Mutating a minibinder against 2-C-methyl-D-erythritol 2,4-cyclodiphosphate synthase

The target is bacterial 2-C-methyl-D-erythritol 2,4-cyclodiphosphate synthase: MQFKIGMGYDIHKLIIGRPLKLGGIEIPFTKGPKAHSDGDVLLHALIDALLGATGKGDIGQHFPDTDAKWKDAKSTDMLVQVFKPIYEREWAVNNLDATILTEQPKLKKYIPAMREHLANILQMEKMDVNIKAGTNEECGEIGRGEAIAAQVVVLLELRPRSKHPFSIT

The starting binder is: GRGRRFSPAEDAELEAGFIARLRVVLGSNPDPALTPEMMRKLYRLMRDPADDAAFLAEVKKVKNEDARDFILQWKPDLYAQ

This is the structural model for those sequences.
């Protein structure tokens, strides 16, 4: 029985008129992240955590901002690219815990859909995907509504499986 | 200076962003006060402090509360940028 822990963090400036995506879910809001990709801070922090758990560096090493291949990329596709080899090496995500930090918008009604989306990609039960939202108590750039951030912790567990190819339905 | 000055290209981009994000807020729940023409008018009215009364009068016609709150939030967010 083997376990690996990883953690990730991401932050982006919020820019008026840009789409806001979190955990693969588009959220109605006046602002969205300034990023080369779709700027999904939750998925970026999760990717960072998975890379950390497997000793593969960080998201910037795998998806550099200077590489035009990743311009306008969907963060879900980046997550699949990172997770597929982890799954094929028979690692499972035992559980994950995440915190999204933003003053607005209120995220409560979108969290169940984010949990379902992540659970589907990561081959997890929804109950093992936890997502929390909080403000930065009006402190700093996040507290002024100028940025949005996420933190993620994952626990990987080695789970030998019979032949079951990775797929998302 | 004047924090609300935008080039014609910036202004067109910001107007398009306003309309695109407002449509996400509306989703499948259209509001009769929010025709495409009225969305453009609301953007133009929020650009000039002299139009504040006219802006608020048009916003009052919007019945969808989420859309009304979004429109009211857009104006301070525009000027904070």
């Amino acid at each position: 029985m083997q376990f690996k822990i990883g953690m990730g963090y991401d932050i982006h400036k919020l820019i008026i008129g840009r789409p806001l995506k979190l955990g693969g879910i588009e959220i109605p809001f006046t602002k969205g992240p300034k990023a080369h990709s779709d700027g999904d801070v939750l998925l970026h922090a999760l990717i960072d955590a998975l890379l950390g758990a497997t000793g593969k560096g960080d998201i910037g090493q795998h998806f550099p901002d200077t590489d035009a291949k990743w311009k306008d990329a969907k963060s879900t596709d980046m997550l699949v690219q990172v997770f597929k080899p982890i799954y094929e090496r028979e690692w499972a995500v035992n559980n994950l815990d995440a915190t999204i930090l933003t003053e607005q918008p209120k995220l409560k009604k979108y969290i169940p859909a984010m949990r379902e989306h992540l659970a589907n990609i990561l081959q997890m039960e929804k109950m093992d995907v936890n997502i929390k939202a909080g403000t930065n108590e009006e402190c700093g750039e996040i507290g002024r509504g100028e940025a949005i951030a996420a933190q993620v912790v994952v626990l990987l567990e080695l789970r030998p499986r019979s032949k079951h190819p990775f797929s998302i339905t | 200076g004047r924090g609300r000055r935008f080039s014609p290209a910036e202004d067109a981009e910001l107007e398009a962003g306003f309309i695109a994000r407002l449509r996400v807020v509306l989703g499948s729940n259209p509001d009769p006060a929010l025709t495409p023409e009225m969305m453009r008018k609301l953007y133009r009215l929020m650009r000039d402090p002299a139009d504040d009364a006219a802006f608020l009068a048009e916003v009052k016609k919007v019945k969808n509360e989420d859309a009304r709150d979004f429109i009211l939030q857009w104006k301070p967010d525009l000027y904070a940028q």

Every structure and binding outcome here comes from prediction, and none has been measured.

1. Is changing the binder's D to A at position 77 and Q to K at position 81 deleterious to predicted binding? D77 hydrogen-bonds to target T30, forms a salt bridge with K31 and touches I16, which binder Q81 also meets. Yes, it is deleterious. The mutant has no reliable placement on the target, possibly because it removes an acid beside target K31 while adding a positive charge. The starting design remains the current lead.

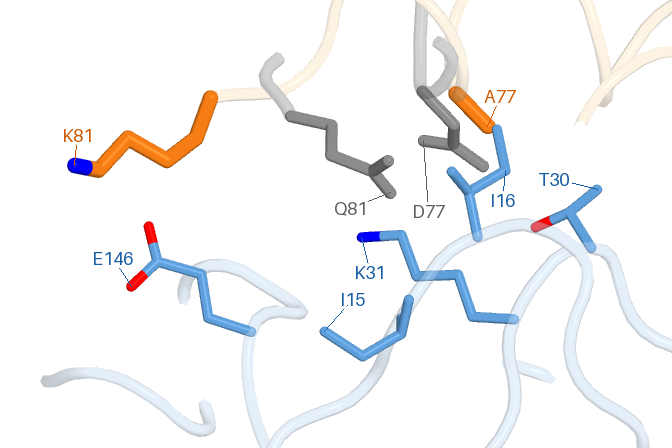
D to A at 77 and Q to K at 81 near target I16, T30 and K31, with old side chains gray, new ones orange and target residues blue. Here and below, any dashes link polar atoms that lie close in one sampled model; the text follows the consensus of the predictions, so the two can differ.

2. Is the predicted effect of F to M at position 70 and Y to D at position 79 positive, negative or null? Both lie in the binder's fourth helix, where F70 rests on target F29 and T30 and Y79 has no lasting target contact. It is strongly positive, and both mutations enter the current lead. M70 lies against target P28 and F29, while D79 stays uninvolved. A flexible chain may fit this loop better than a rigid ring, though neither mutation is tested alone.

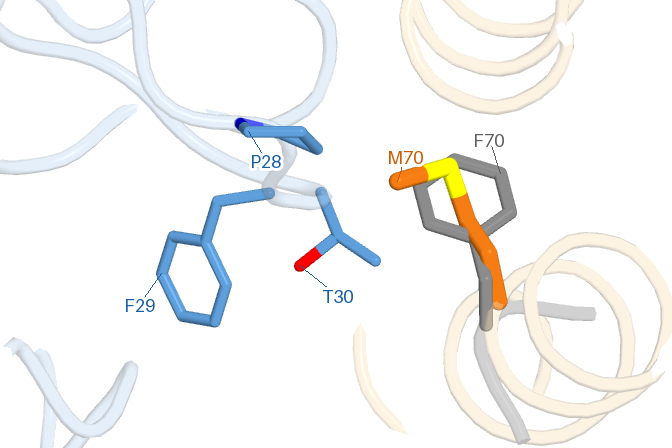
F to M at 70 beside target P28, F29 and T30.

3. Does S in place of M at position 70, the binder's contact with target P28 and F29, damage predicted binding? It does, severely, and the current lead stays. No convincing complex emerges. Serine is probably too short and polar to cover these nonpolar rings.

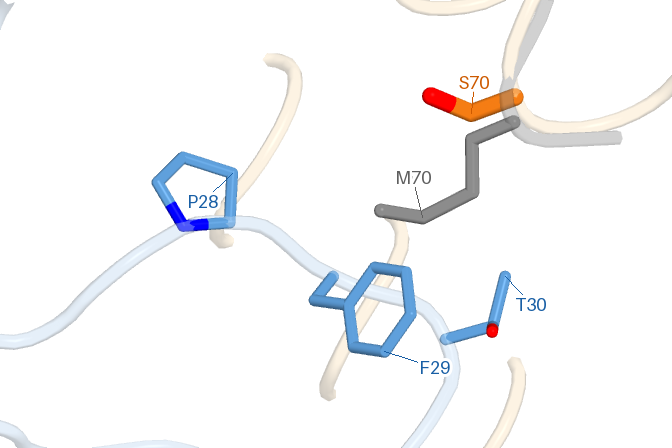
M to S at 70, laid onto the lead's pose, with target P28, F29 and T30.

4. Which is predicted to bind more tightly, the current lead or a mutant with M to A at position 70 and D to Y at position 77? M70 covers target P28 and F29, and D77 hydrogen-bonds to target T30 and touches K31. The current lead is, by a wide margin. The mutant's position is uncertain. Alanine likely falls short as serine does, and tyrosine may add to the harm by replacing a small acid with a bulky ring.

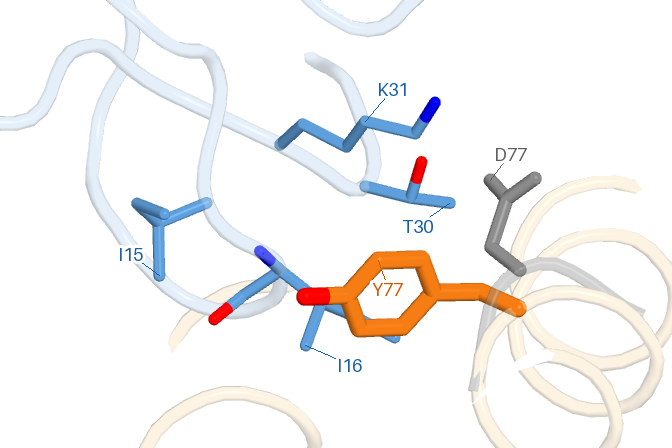
D to Y at 77, laid onto the lead's pose, with target I16, T30 and K31.

5. Are L to I at position 78 and Q to H at position 81 deleterious to modelled binding? Both binder residues touch target I16, and Q81, in the terminal loop, also hydrogen-bonds to its backbone. Yes, they are, and neither is kept. The new side chains still reach target I16, but the hydrogen bond is gone. That loss may contribute, as may isoleucine's poorer fit in a helix.

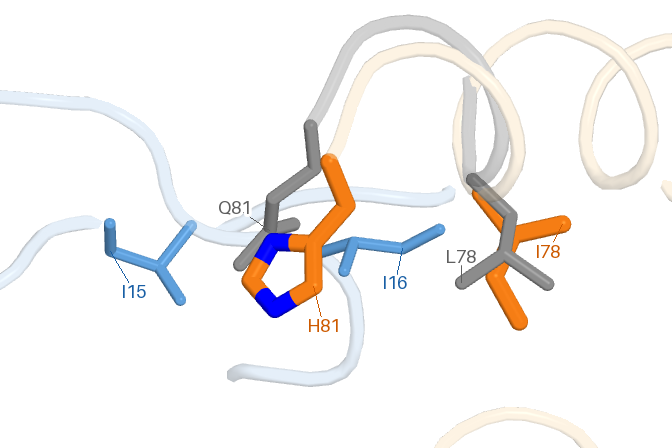
L to I at 78 and Q to H at 81 beside target I15 and I16.

6. What is the expected effect on affinity of R to M at position 21 with L to A at position 78? R21, in the binder's first helix, runs along target G17, R18 and P19 and forms a salt bridge with E26, while binder L78 touches target I16. It is strongly negative, so the current lead stands. The mutant cannot be placed with confidence. Methionine cannot form the salt bridge and alanine offers less nonpolar surface, so either could be responsible.

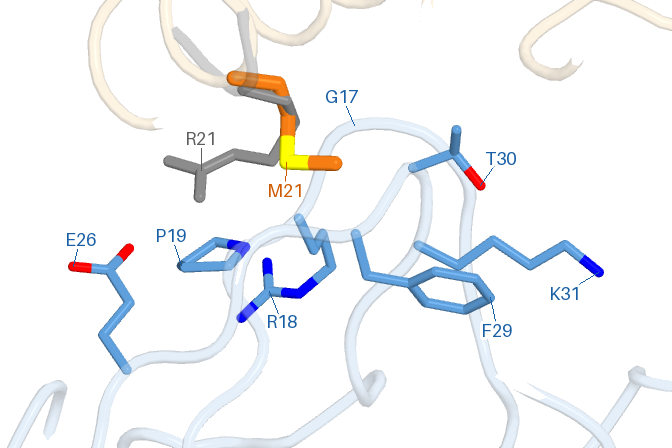
R to M at 21, laid onto the lead's pose, with target G17, R18, P19 and E26.

7. Does W to F at position 74 damage predicted binding? Binder W74 sits against target I16, G17 and T30. It doesn't; binding improves, and this mutant becomes the current lead. F74 keeps the same partners, binder R21 gains a hydrogen bond to the backbone of target G17, and binder R21 and M70 both now reach target T30. The smaller ring seems to let its neighbours settle closer.

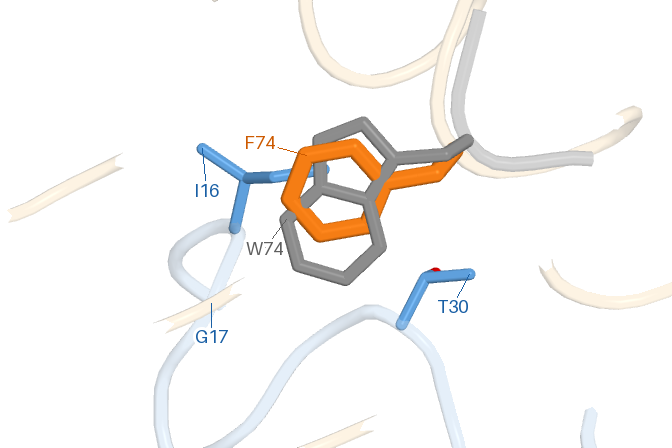
W to F at 74 beside target I16, G17 and T30.

8. Compare the current lead with a mutant carrying G to M at position 17 and L to M at position 78: which has the tighter computed binding? Binder G17 only grazes the target's own G17, and binder L78 now just brushes target I16. The current lead wins by far. The mutant finds no dependable docking position. Such light contacts explain little, though a long side chain may crowd the space glycine leaves open.

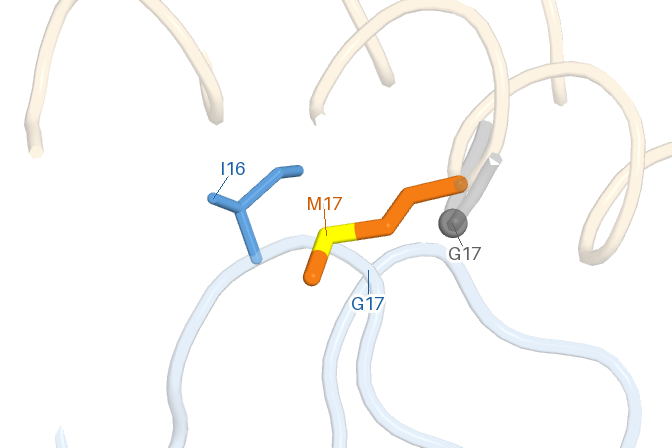
G to M at binder position 17 near target I16 and G17.

9. Is Q to M at position 73, together with D to T at position 77, deleterious to predicted binding? Q73 touches target T30, while D77 hydrogen-bonds to it and meets target K31. Yes, highly so, and both are dropped. M73 touches target F29 and T30, T77 touches target I16, T30 and K31, and binder L14 reaches target I16. However, the hydrogen bonds from binder positions 77 and 81 disappear, and binder F74 leaves target G17. The extra packing apparently cannot make up for these losses.

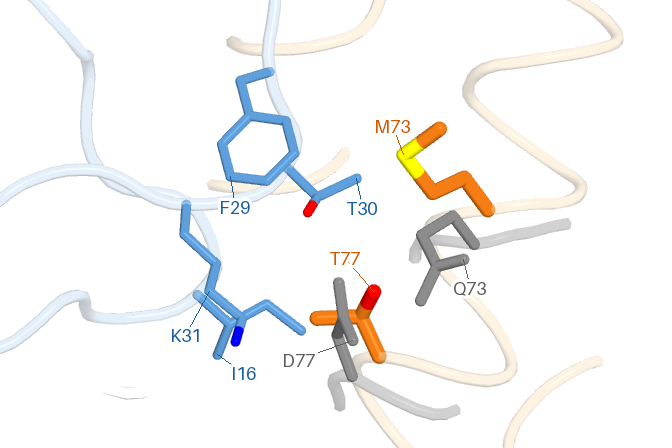
Q to M at 73 and D to T at 77 with target I16, F29, T30 and K31.

10. Is the modelled effect of R to H at position 21 and M to Y at position 70 positive, negative or null? R21 holds target E26 and the G17 backbone, and M70 lies on target F29 and T30. It is sharply negative, leaving the current lead unchanged. No clear binding arrangement appears. Histidine lacks arginine's reach and dependable charge, and tyrosine may be too bulky at 70.

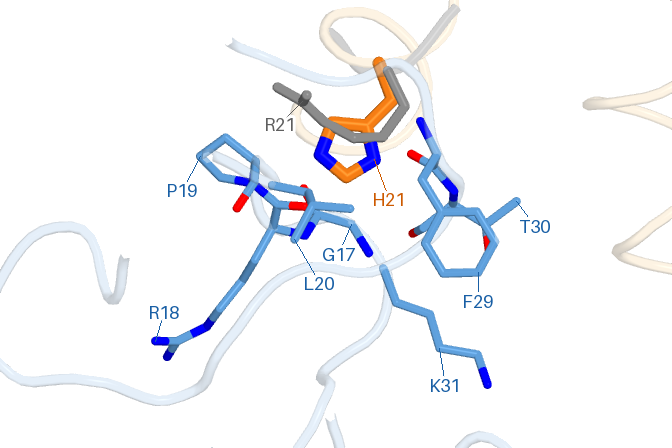
R to H at 21, laid onto the lead's pose, with target G17, R18, P19 and T30.

11. Do F to R at position 74 and D to E at position 77 damage expected binding? F74 covers target I16, G17 and T30, and D77 engages target T30 and K31. They do, badly, and neither is carried forward. The mutant's placement is unreliable. Arginine puts charge where a nonpolar ring sat, and glutamate, though still acidic, may be too long for the hydrogen bond.

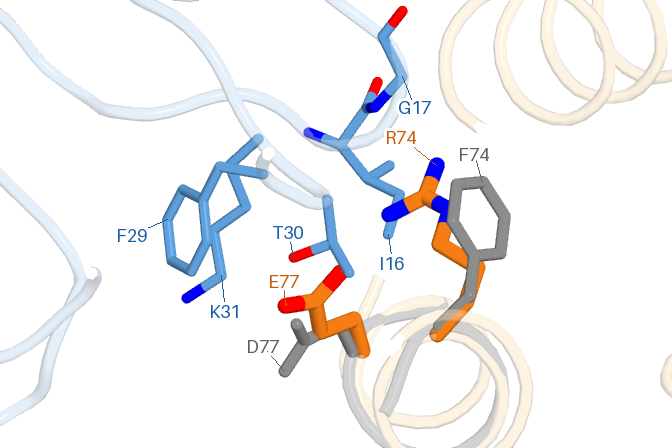
F to R at 74 and D to E at 77, laid onto the lead's pose, with target I16, G17, T30 and K31.

12. Which is predicted to bind more tightly, the current lead or a mutant with V to A at position 25 and P to K at position 76? V25 skims target P28, and P76 makes no consistent target contact. The mutant is, and it becomes the current lead. A25 still skims target P28, K76 adds no steady contact, and binder Q81 loses its hydrogen bond, which is evidently dispensable. The contacts do not explain the gain, but both new residues suit a helix better and may steady the fold.

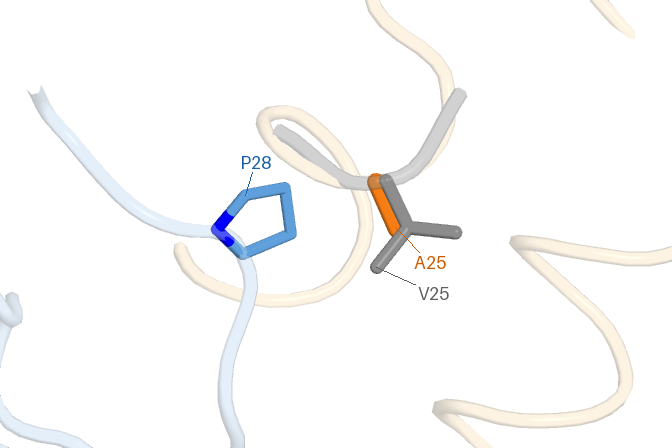
V to A at 25 beside target P28.

13. Are L to K at position 14 and F to M at position 74 deleterious to computed binding? L14 brushes target I16, and F74 rests on target I16, G17 and T30. Yes, very much so, and the current lead holds. K14 remains marginal, while M74 misses target G17 and binder R21 loses its hydrogen bond there. New contacts, including a salt bridge from binder D77 to target K31, do not compensate. A flat ring may be what best seats the binder against that glycine.

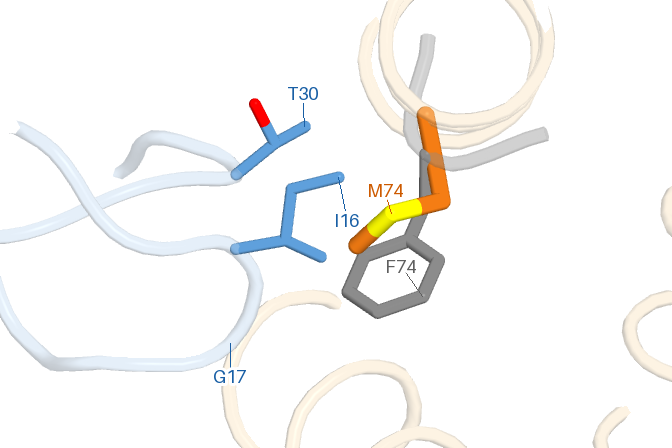
F to M at 74 with target I16, G17 and T30.

14. What is the predicted effect on affinity of R to Y at position 21 and Q to Y at position 81? R21 spans target G17 to P19, touches T30 and pairs with E26, while binder Q81 meets target I16. It is heavily negative, and the mutant is set aside. Y81 keeps target I16, but Y21 moves onto target P28, F29 and T30, all of which binder M70 loses. Tyrosine seems both to give up arginine's polar bonds and to displace methionine.

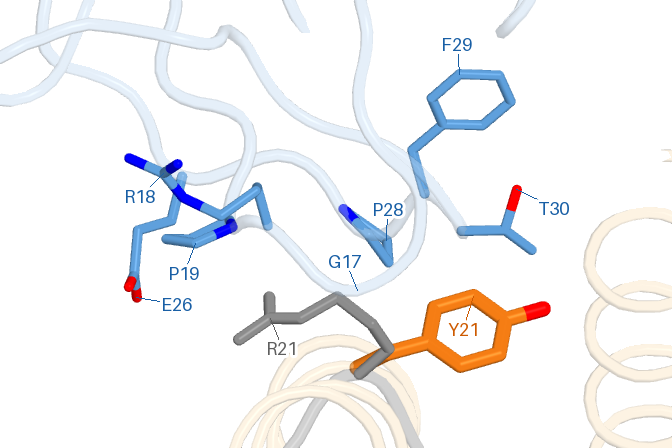
R to Y at 21 with target G17, P19, E26, P28, F29 and T30.

15. Does R to E at position 21, with F to L at position 74, damage modelled binding? R21 bonds to target E26 and the G17 backbone, and F74 covers target I16, G17 and T30. It does; binding suffers greatly, and the current lead stays. No trustworthy complex forms. Glutamate would likely repel target E26, and leucine lacks the ring's flat face.

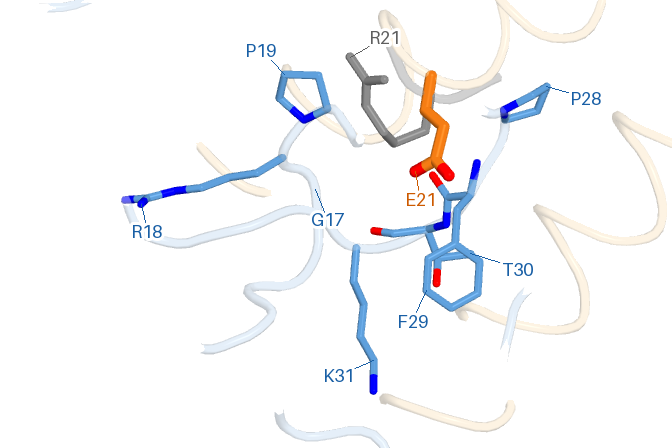
R to E at 21, laid onto the lead's pose, with target G17, R18, P19 and T30.

The best design is mutant 12, which carries V to A at 25, F to M at 70, W to F at 74, P to K at 76 and Y to D at 79. It has a confidently modelled interface and is predicted to bind far better than the start: GRGRRFSPAEDAELEAGFIARLRVALGSNPDPALTPEMMRKLYRLMRDPADDAAFLAEVKKVKNEDARDMILQFKKDLDAQ

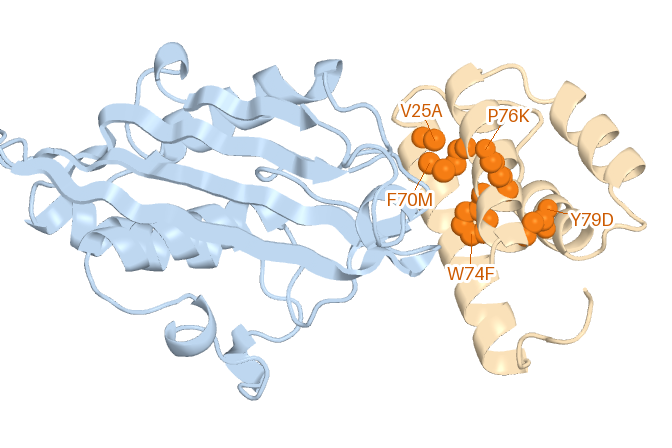
The final complex, with the target pale blue, the binder pale orange and side chains that differ from the start as orange spheres.

Against this target, the predictions favor a long, positive arginine at binder position 21, reaching target E26 and the G17 backbone. They favor flexible, nonpolar methionine at 70 over target P28, F29 and T30, phenylalanine rather than tryptophan at 74 against target I16, G17 and T30, and a short acid at 77 beside target T30 and K31. Binder V24 on target E26 and P28, Q73 on target T30, and L78 and Q81 on target I16 complete the interface.

The predictions disfavor serine at binder position 70 and, more tentatively because the mutations come in pairs, replacing R21 or D77, losing the ring at 74, or adding bulk at 17. Extra contacts appear to be a poor trade when they cost the hydrogen bonds made by binder R21 and D77.